# Side-chain substitutions in a nanobody against ClpS

The starting design is a nanobody (VHH) that sits on the bacterial Clp protease adapter protein ClpS mainly through CDR3, with CDR2 alongside. All structures and binding effects here are computed, and none has been tested experimentally.

Target: MAAETLTLPKKKTDTRPKDDVKKQPPYHVILLNDDDHTFDYVIHMMQTLFGYPREKGYQIALEVHTKGRAIVLTTTKEHAELKRDQIHAFGPDPLLPRSKGSMSAVIEPAE

Starting nanobody: QVQLVETGGGLVQTGGSLRLSCKASGRTSIIKIAGWFRQAPGKERDFVAKIITFIGVATYADSVKGRFTISRDNASNMVYLLMNNLKPEDTAVYYCAADKILRIGMTRPESYEYWGQGTQVTVSS

Predicted starting complex, target first:
Amino acid sequence: MAAETLTLPKKKTDTRPKDDVKKQPPYHVILLNDDDHTFDYVIHMMQTLFGYPREKGYQIALEVHTKGRAIVLTTTKEHAELKRDQIHAFGPDPLLPRSKGSMSAVIEPAE
Amino acid sequence: QVQLVETGGGLVQTGGSLRLSCKASGRTSIIKIAGWFRQAPGKERDFVAKIITFIGVATYADSVKGRFTISRDNASNMVYLLMNNLKPEDTAVYYCAADKILRIGMTRPESYEYWGQGTQVTVSS
């Protein structure tokens, strides 16, 4: 974009936060395979935690099923940590007596 | 209930091919996923391939990718495993498996309720 740098109002330098902008890389939230959860569990979890429509939840479930893992969100580190923790707290699959707890997720820098 | 019967095993030389067949009978409409596992002497059953029956999506163990093909024919209640470029390390009893619940992954034998009796595949040097 060749837009001239328009001068902002001749406003004095705002008090800046102590934490200067250091570009943190975005992070992937990655859902990992787990034979103790159904496709419907993943679809419901994706809807509940991320607001994803059923079709996207299904595509994520299928990707974990076929590839063992799927990126479900790419976001700031702190937001990724929150979403990972929410996945870890989502609970067992009520349709499966063998399901003892939540699915697992990890976060990774998105290079 | 569902009954599974494997056929097509046998003795083959390295580089050869075999096609295994798995016939499902009984209440076959409940089957959501089918797969093949194999067990060499003294080893646990290892995942080979799986297929989601209603959409035909297949997944393979790394050791067989590009050499093996799982397929199904829902009208005849058949699941197949075409094994090409066979190696001595493919020697095992091959088992057909199926389940009425589609779980994520399903590469563990414990995830499958229905099992065939197995068919021996022996790959000679």

Numbering is sequential along each chain, with no antibody scheme applied. In CDR3, I104 nestles among target T38, F39, V42, A61 and V64, and the backbone just after it hydrogen bonds to target D35. CDR2 meets the target helix carrying H65 and T66. Every mutant is made from the current lead, initially the starting design, and a substitution is kept only if it improves on that lead.

## 1. I30T

I30 lies in CDR1 and has no lasting contact with ClpS. By the model, the threonine mutant is about as likely to bind as the current lead. T30 also stays clear of the target, which probably explains why the added polarity matters little.

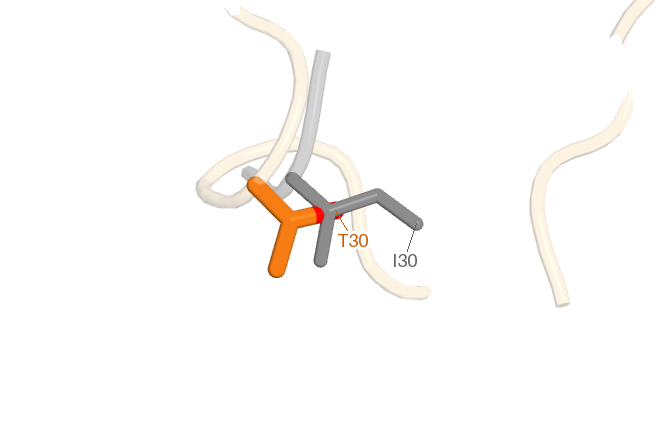
I30T, with the old side chain in gray and the new in orange; target residues, blue in close-ups, are too distant to appear here. Only one of the repeated predictions is pictured each time, with dashes for its possible hydrogen bonds; the text counts only contacts that most of the models share.

## 2. E110G

In CDR3, E110 hydrogen bonds through its backbone to target R98. Removing the side chain leaves the predicted chance of binding about the same. Glycine makes the same bond, so the carboxylate seems dispensable.

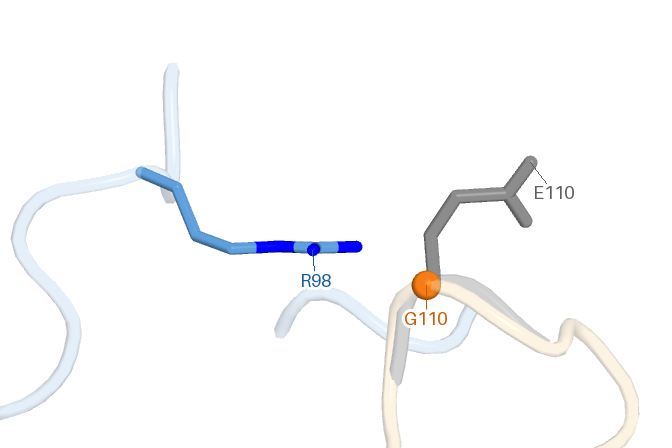
E110G beside target R98.

## 3. R108K

R108 in CDR3 rests against target D35 and hydrogen bonds to it through the backbone. The model finds binding about equally likely with lysine. Both contacts survive, as one might expect from another long, positive side chain.

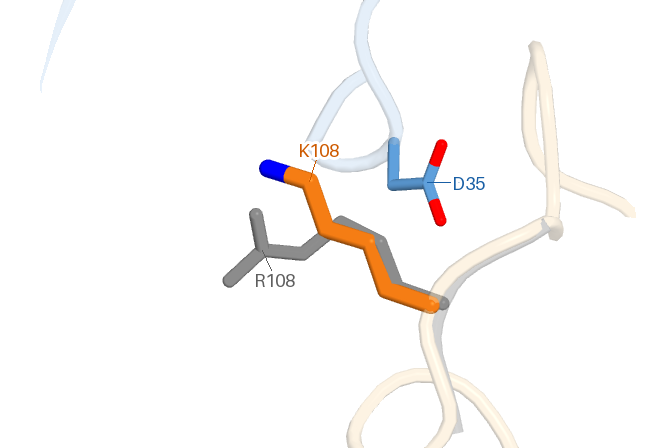
R108K with target D35.

## 4. P109A

P109 is a CDR3 residue without a steady partner on the target. Alanine makes no real difference to the modeled likelihood of binding. It gains no contact, and the loop apparently holds its shape without the proline ring.

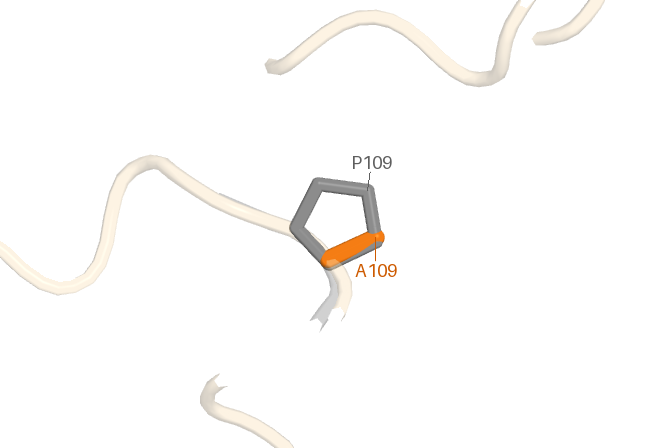
P109A, with no target residue near enough to show.

## 5. I52L

Over in CDR2, I52 leans on target H65. With leucine, the mutant is about as likely to bind, by the model. L52 still meets H65, suggesting that branching matters little when size and hydrophobicity are preserved.

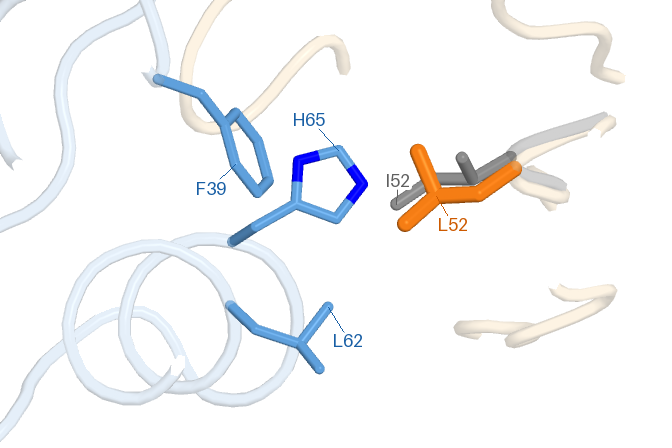
I52L near target F39, L62 and H65.

## 6. I52Y

Tyrosine now replaces the same isoleucine against target H65. This mutant is far less likely to bind, by the model. No reliable pose emerges, so there are no new contacts to interpret, though the ring may simply be too large for the space.

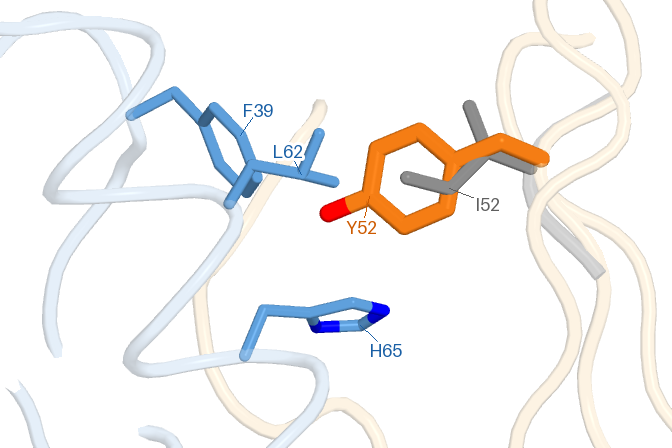
I52Y with target F39, L62 and H65.

## 7. I104Y

I104 in CDR3 fills a largely hydrophobic pocket formed by target T38, F39, V42, A61 and V64, while its backbone pairs with that of target H37. Tyrosine makes predicted binding much less likely. The model cannot place this mutant with confidence. A plausible reason is that a long ring with a polar tip fits poorly where a compact aliphatic group sat.

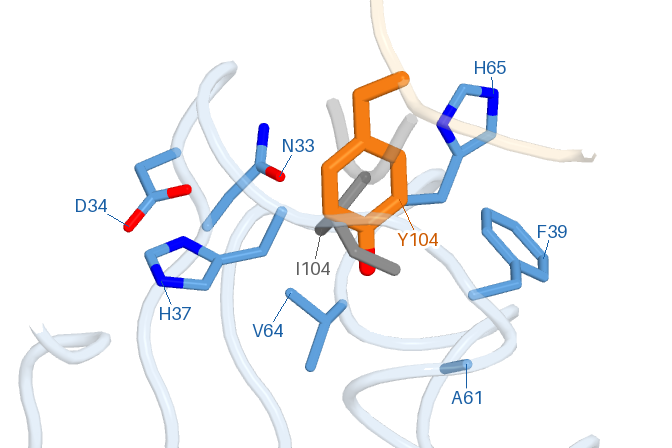
I104Y among target residues including H37, F39, A61 and V64.

## 8. I101L

I101, earlier in CDR3, lies against target L96. The computed odds of binding hardly move with leucine. L101 only grazes L96, binder I55 picks up target L62, and binder I104 loses target T38. These small shifts may offset each other.

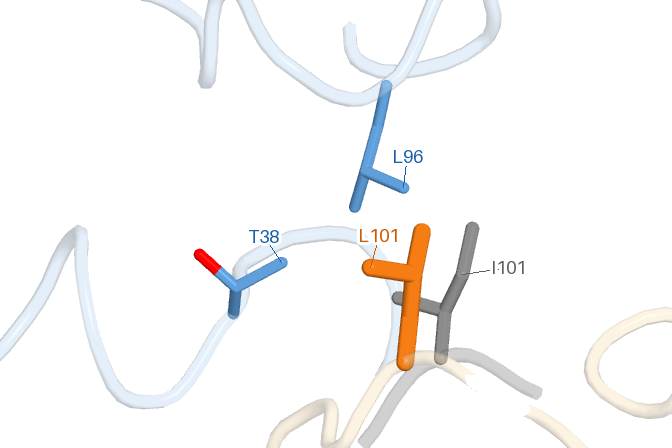
I101L next to target T38 and L96.

## 9. M106R

M106 in CDR3 touches target H65 and makes a backbone hydrogen bond to target D35. The model rates the arginine mutant far less likely to bind. R106 keeps the bond but leaves H65, and binder R103 comes off D35. Binder I104 also shifts, trading target T38 and A61 for H37 and M103. A bulky charged group here may disturb how the loop seats.

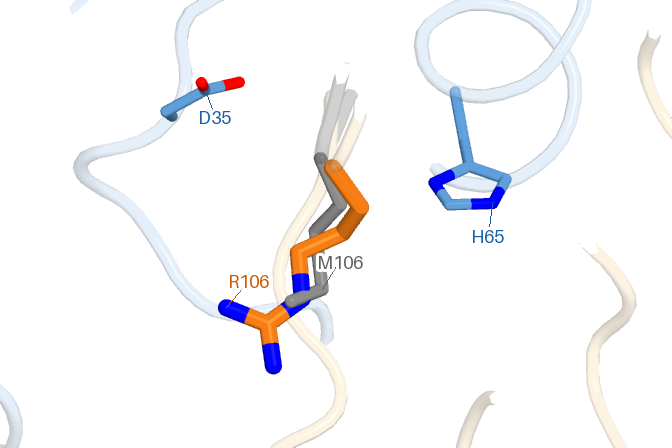
M106R with target D35 and H65.

## 10. T59H

T59 in CDR2 sits against target T66. With histidine, binding becomes much less likely in the model. Yet H59 still touches T66 and even adds a hydrogen bond to its backbone. The contacts do not explain the loss, although the larger ring could be awkward to accommodate.

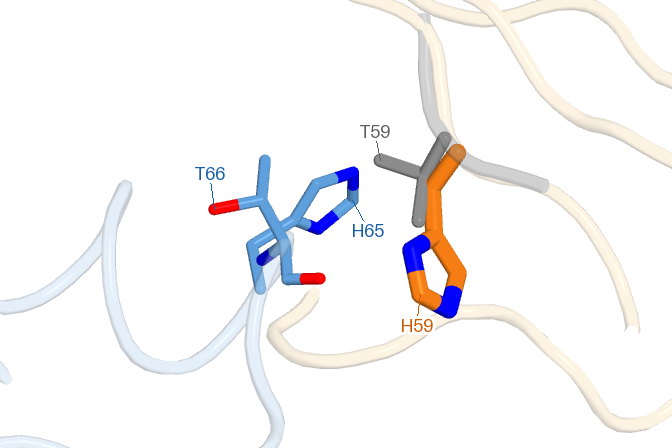
T59H beside target H65 and T66.

## 11. K50L

K50 in CDR2 lies along target H65 and hydrogen bonds to its backbone. Swapping in leucine sharply lowers the predicted likelihood of binding. L50 still touches H65 but has no amine to donate the bond. Binder T59 loses target T66, binder R103 loses its bond to H65, and binder I104 moves from target T38 toward D34 and M103. The lysine probably helps hold the whole interface in register.

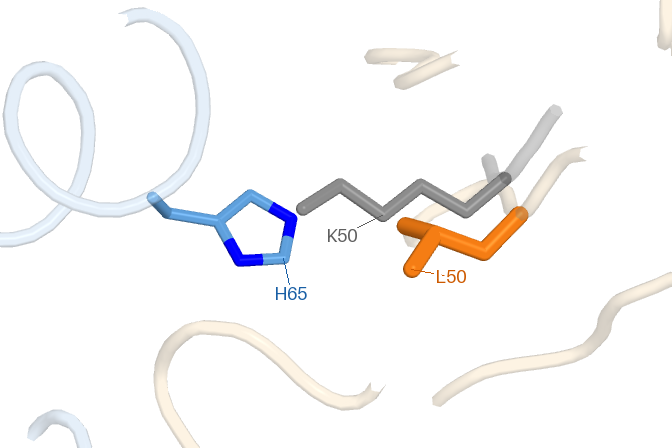
K50L against target H65.

## 12. T59A

Here T59, the CDR2 neighbor of target T66, is trimmed to alanine. By the model, binding is neither clearly more nor less likely. A59 still reaches T66. Together with the histidine result, this suggests that staying small matters more than having a hydroxyl.

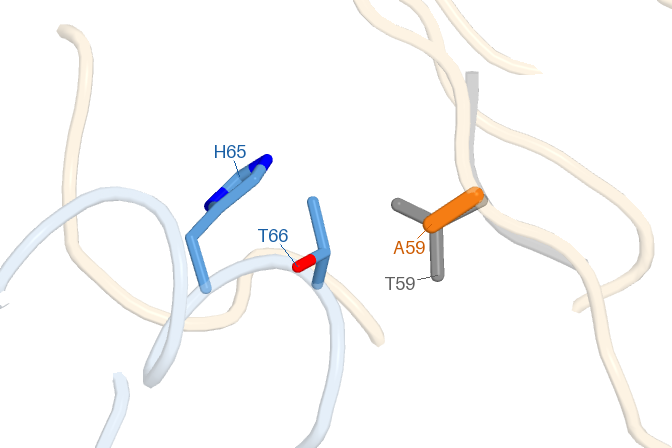
T59A near target H65 and T66.

## 13. T107G

T107 in CDR3 offers a backbone hydrogen bond to target D35. The glycine mutant comes out about as likely to bind in the prediction. That bond persists, presumably because it needs no side chain. Nearby, binder I104 takes over a backbone bond to target H65 from binder G105, which now pairs with the backbone of target D34.

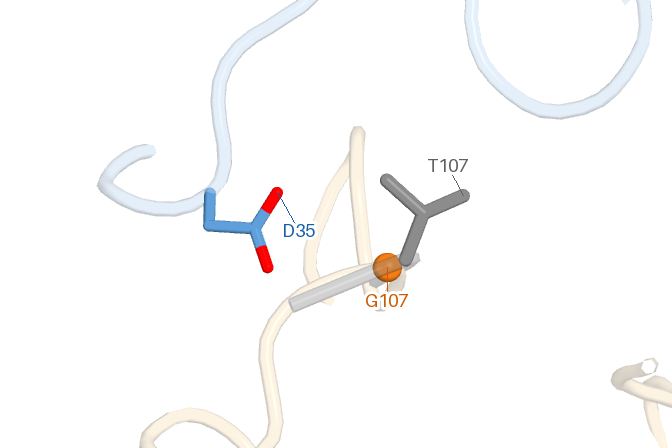
T107G with target D35.

## 14. I52F

Phenylalanine takes the place of I52, which contacts target H65 from CDR2. The modeled chance of binding falls steeply. F52 leaves H65 and settles on target F39 and L62. Since tyrosine also fares badly, aromatic bulk is a likelier culprit than the hydroxyl.

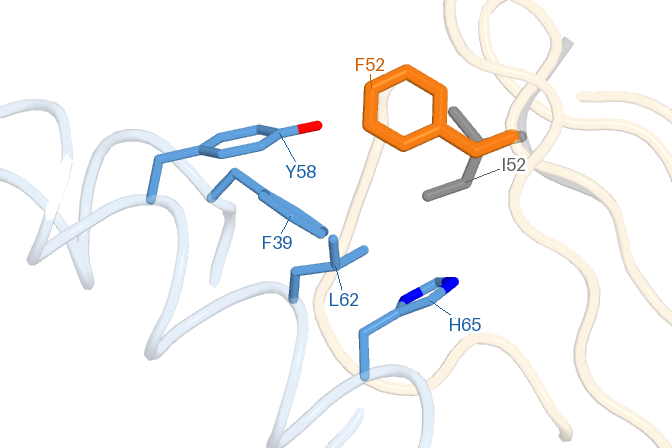
I52F among target F39, Y58, L62 and H65.

## 15. I104H

Histidine replaces I104 in the pocket lined by target F39, V42, A61 and V64. The result is far less likely to bind, by the model. As with tyrosine, there is no trustworthy pose to inspect. Both results fit a pocket that prefers an aliphatic side chain to a polar ring.

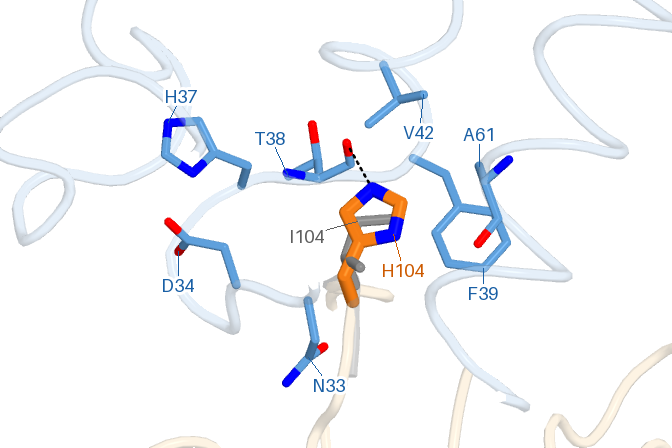
I104H with target residues including H37, F39, V42 and A61.

## 16. I52K

This substitution puts a positive charge where I52 meets target H65. According to the model, it makes binding much less likely. K52 only brushes target Y58, L62 and H65, and binder R103 loses its backbone bond to H65. Position 52 appears to need snug aliphatic packing, which neither a flexible lysine nor an aromatic ring supplies.

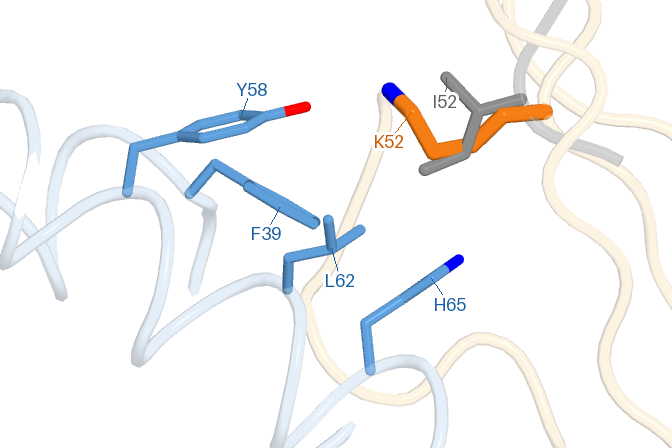
I52K near target F39, Y58, L62 and H65.

## 17. R108Y

R108, which touches target D35 and bonds to it through the backbone, becomes tyrosine. Predicted binding is about as likely as before, and the starting design remains the current lead. Y108 stays against D35 without the hydrogen bond. With lysine and tyrosine both tolerated, positive charge seems optional at this CDR3 position.

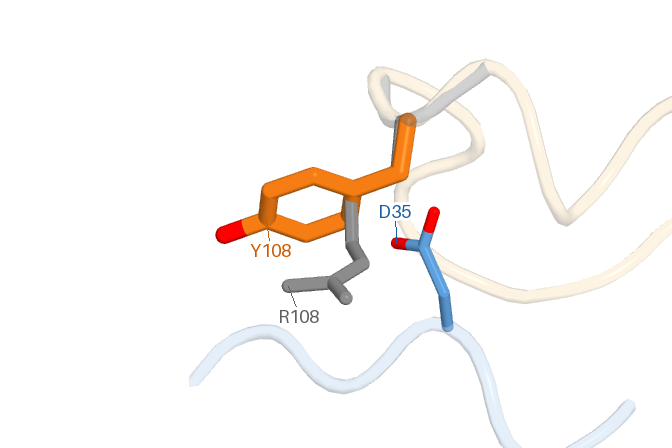
R108Y beside target D35.

## 18. R103N

R103 in CDR3 contacts target D35 and L96, and its backbone hydrogen bonds to target H65. The asparagine mutant is more likely to bind, by the model, and becomes the current lead.

N103 gives up L96 and H65 but stays against D35 and hydrogen bonds to its backbone. Binder I104 trades packing with target T38 for H37 and gains a backbone bond to H65, while binder G105 switches from H65 to the backbone of target D34. The short amide probably suits this target loop better than a long arginine. T107G produces a similar backbone rearrangement without benefit, which points toward the new side chain as the useful part.

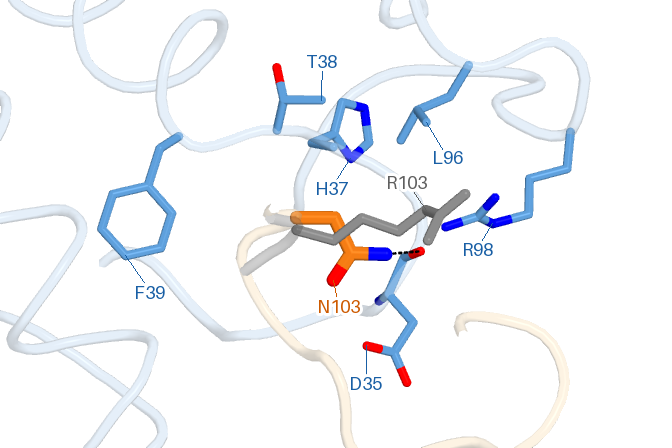
R103N with target residues including D35, H37 and L96.

## 19. M106G

With N103 in place, glycine replaces M106, the CDR3 residue that touches target H65 and bonds through its backbone to target D35. The model judges this mutant more likely to bind than the current lead, so the substitution is kept.

G106 retains the D35 bond and drops the H65 contact. Binder I104 regains target T38, while binder R108 loses a salt bridge to D35. Given the poor result with arginine, albeit before R103N, the loop may seat best with little bulk and more backbone freedom here.

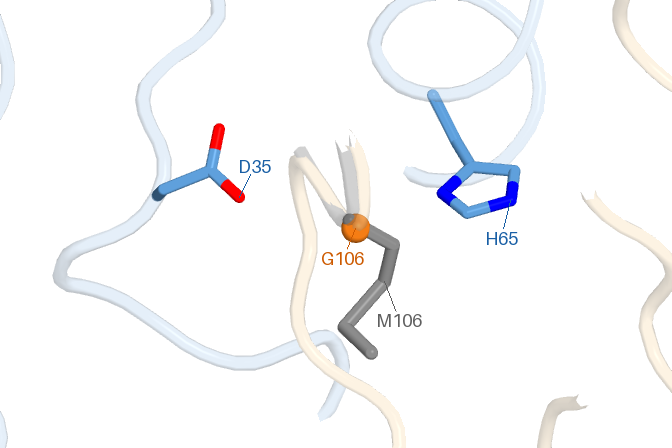
M106G next to target D35 and H65.

## The resulting design and what ClpS wants

The best design overall is R103N/M106G. By the model, it is far more likely to bind than the starting nanobody, and its interface is predicted with confidence.

Final nanobody: QVQLVETGGGLVQTGGSLRLSCKASGRTSIIKIAGWFRQAPGKERDFVAKIITFIGVATYADSVKGRFTISRDNASNMVYLLMNNLKPEDTAVYYCAADKILNIGGTRPESYEYWGQGTQVTVSS

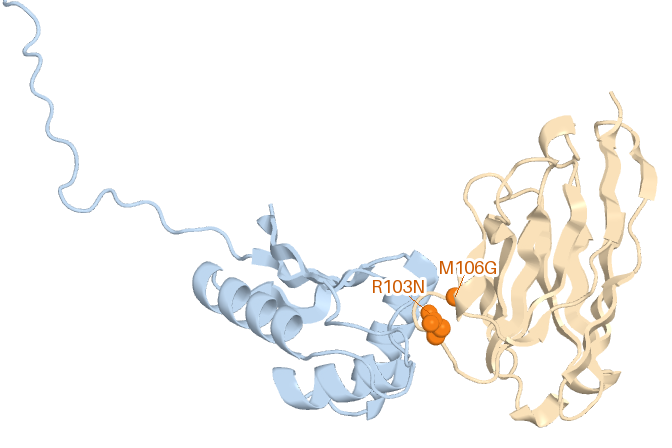
The whole final complex, with ClpS in pale blue, the nanobody in pale orange and the R103N/M106G positions as orange spheres.

The predictions favor a binder that anchors an aliphatic side chain, here I104, among target F39, V42, A61 and V64. Around that anchor, much of the recognition comes from the CDR3 backbone: binder residues 102, 104 and 105 pair with target F39, H37 and D34, and 106 through 108 bond to target D35. A short hydrogen-bonding asparagine at 103 and a glycine at 106 suit this arrangement.

In CDR2, the model prefers lysine at 50 for the backbone of target H65, isoleucine or leucine at 52 against that histidine, and a small residue at 59 beside target T66. Binder positions 30, 101 and 107 through 110 tolerate the substitutions tried. The choices to avoid, as predicted, are polar rings at 104, arginine at 106, aromatics or lysine at 52, histidine at 59 and leucine at 50.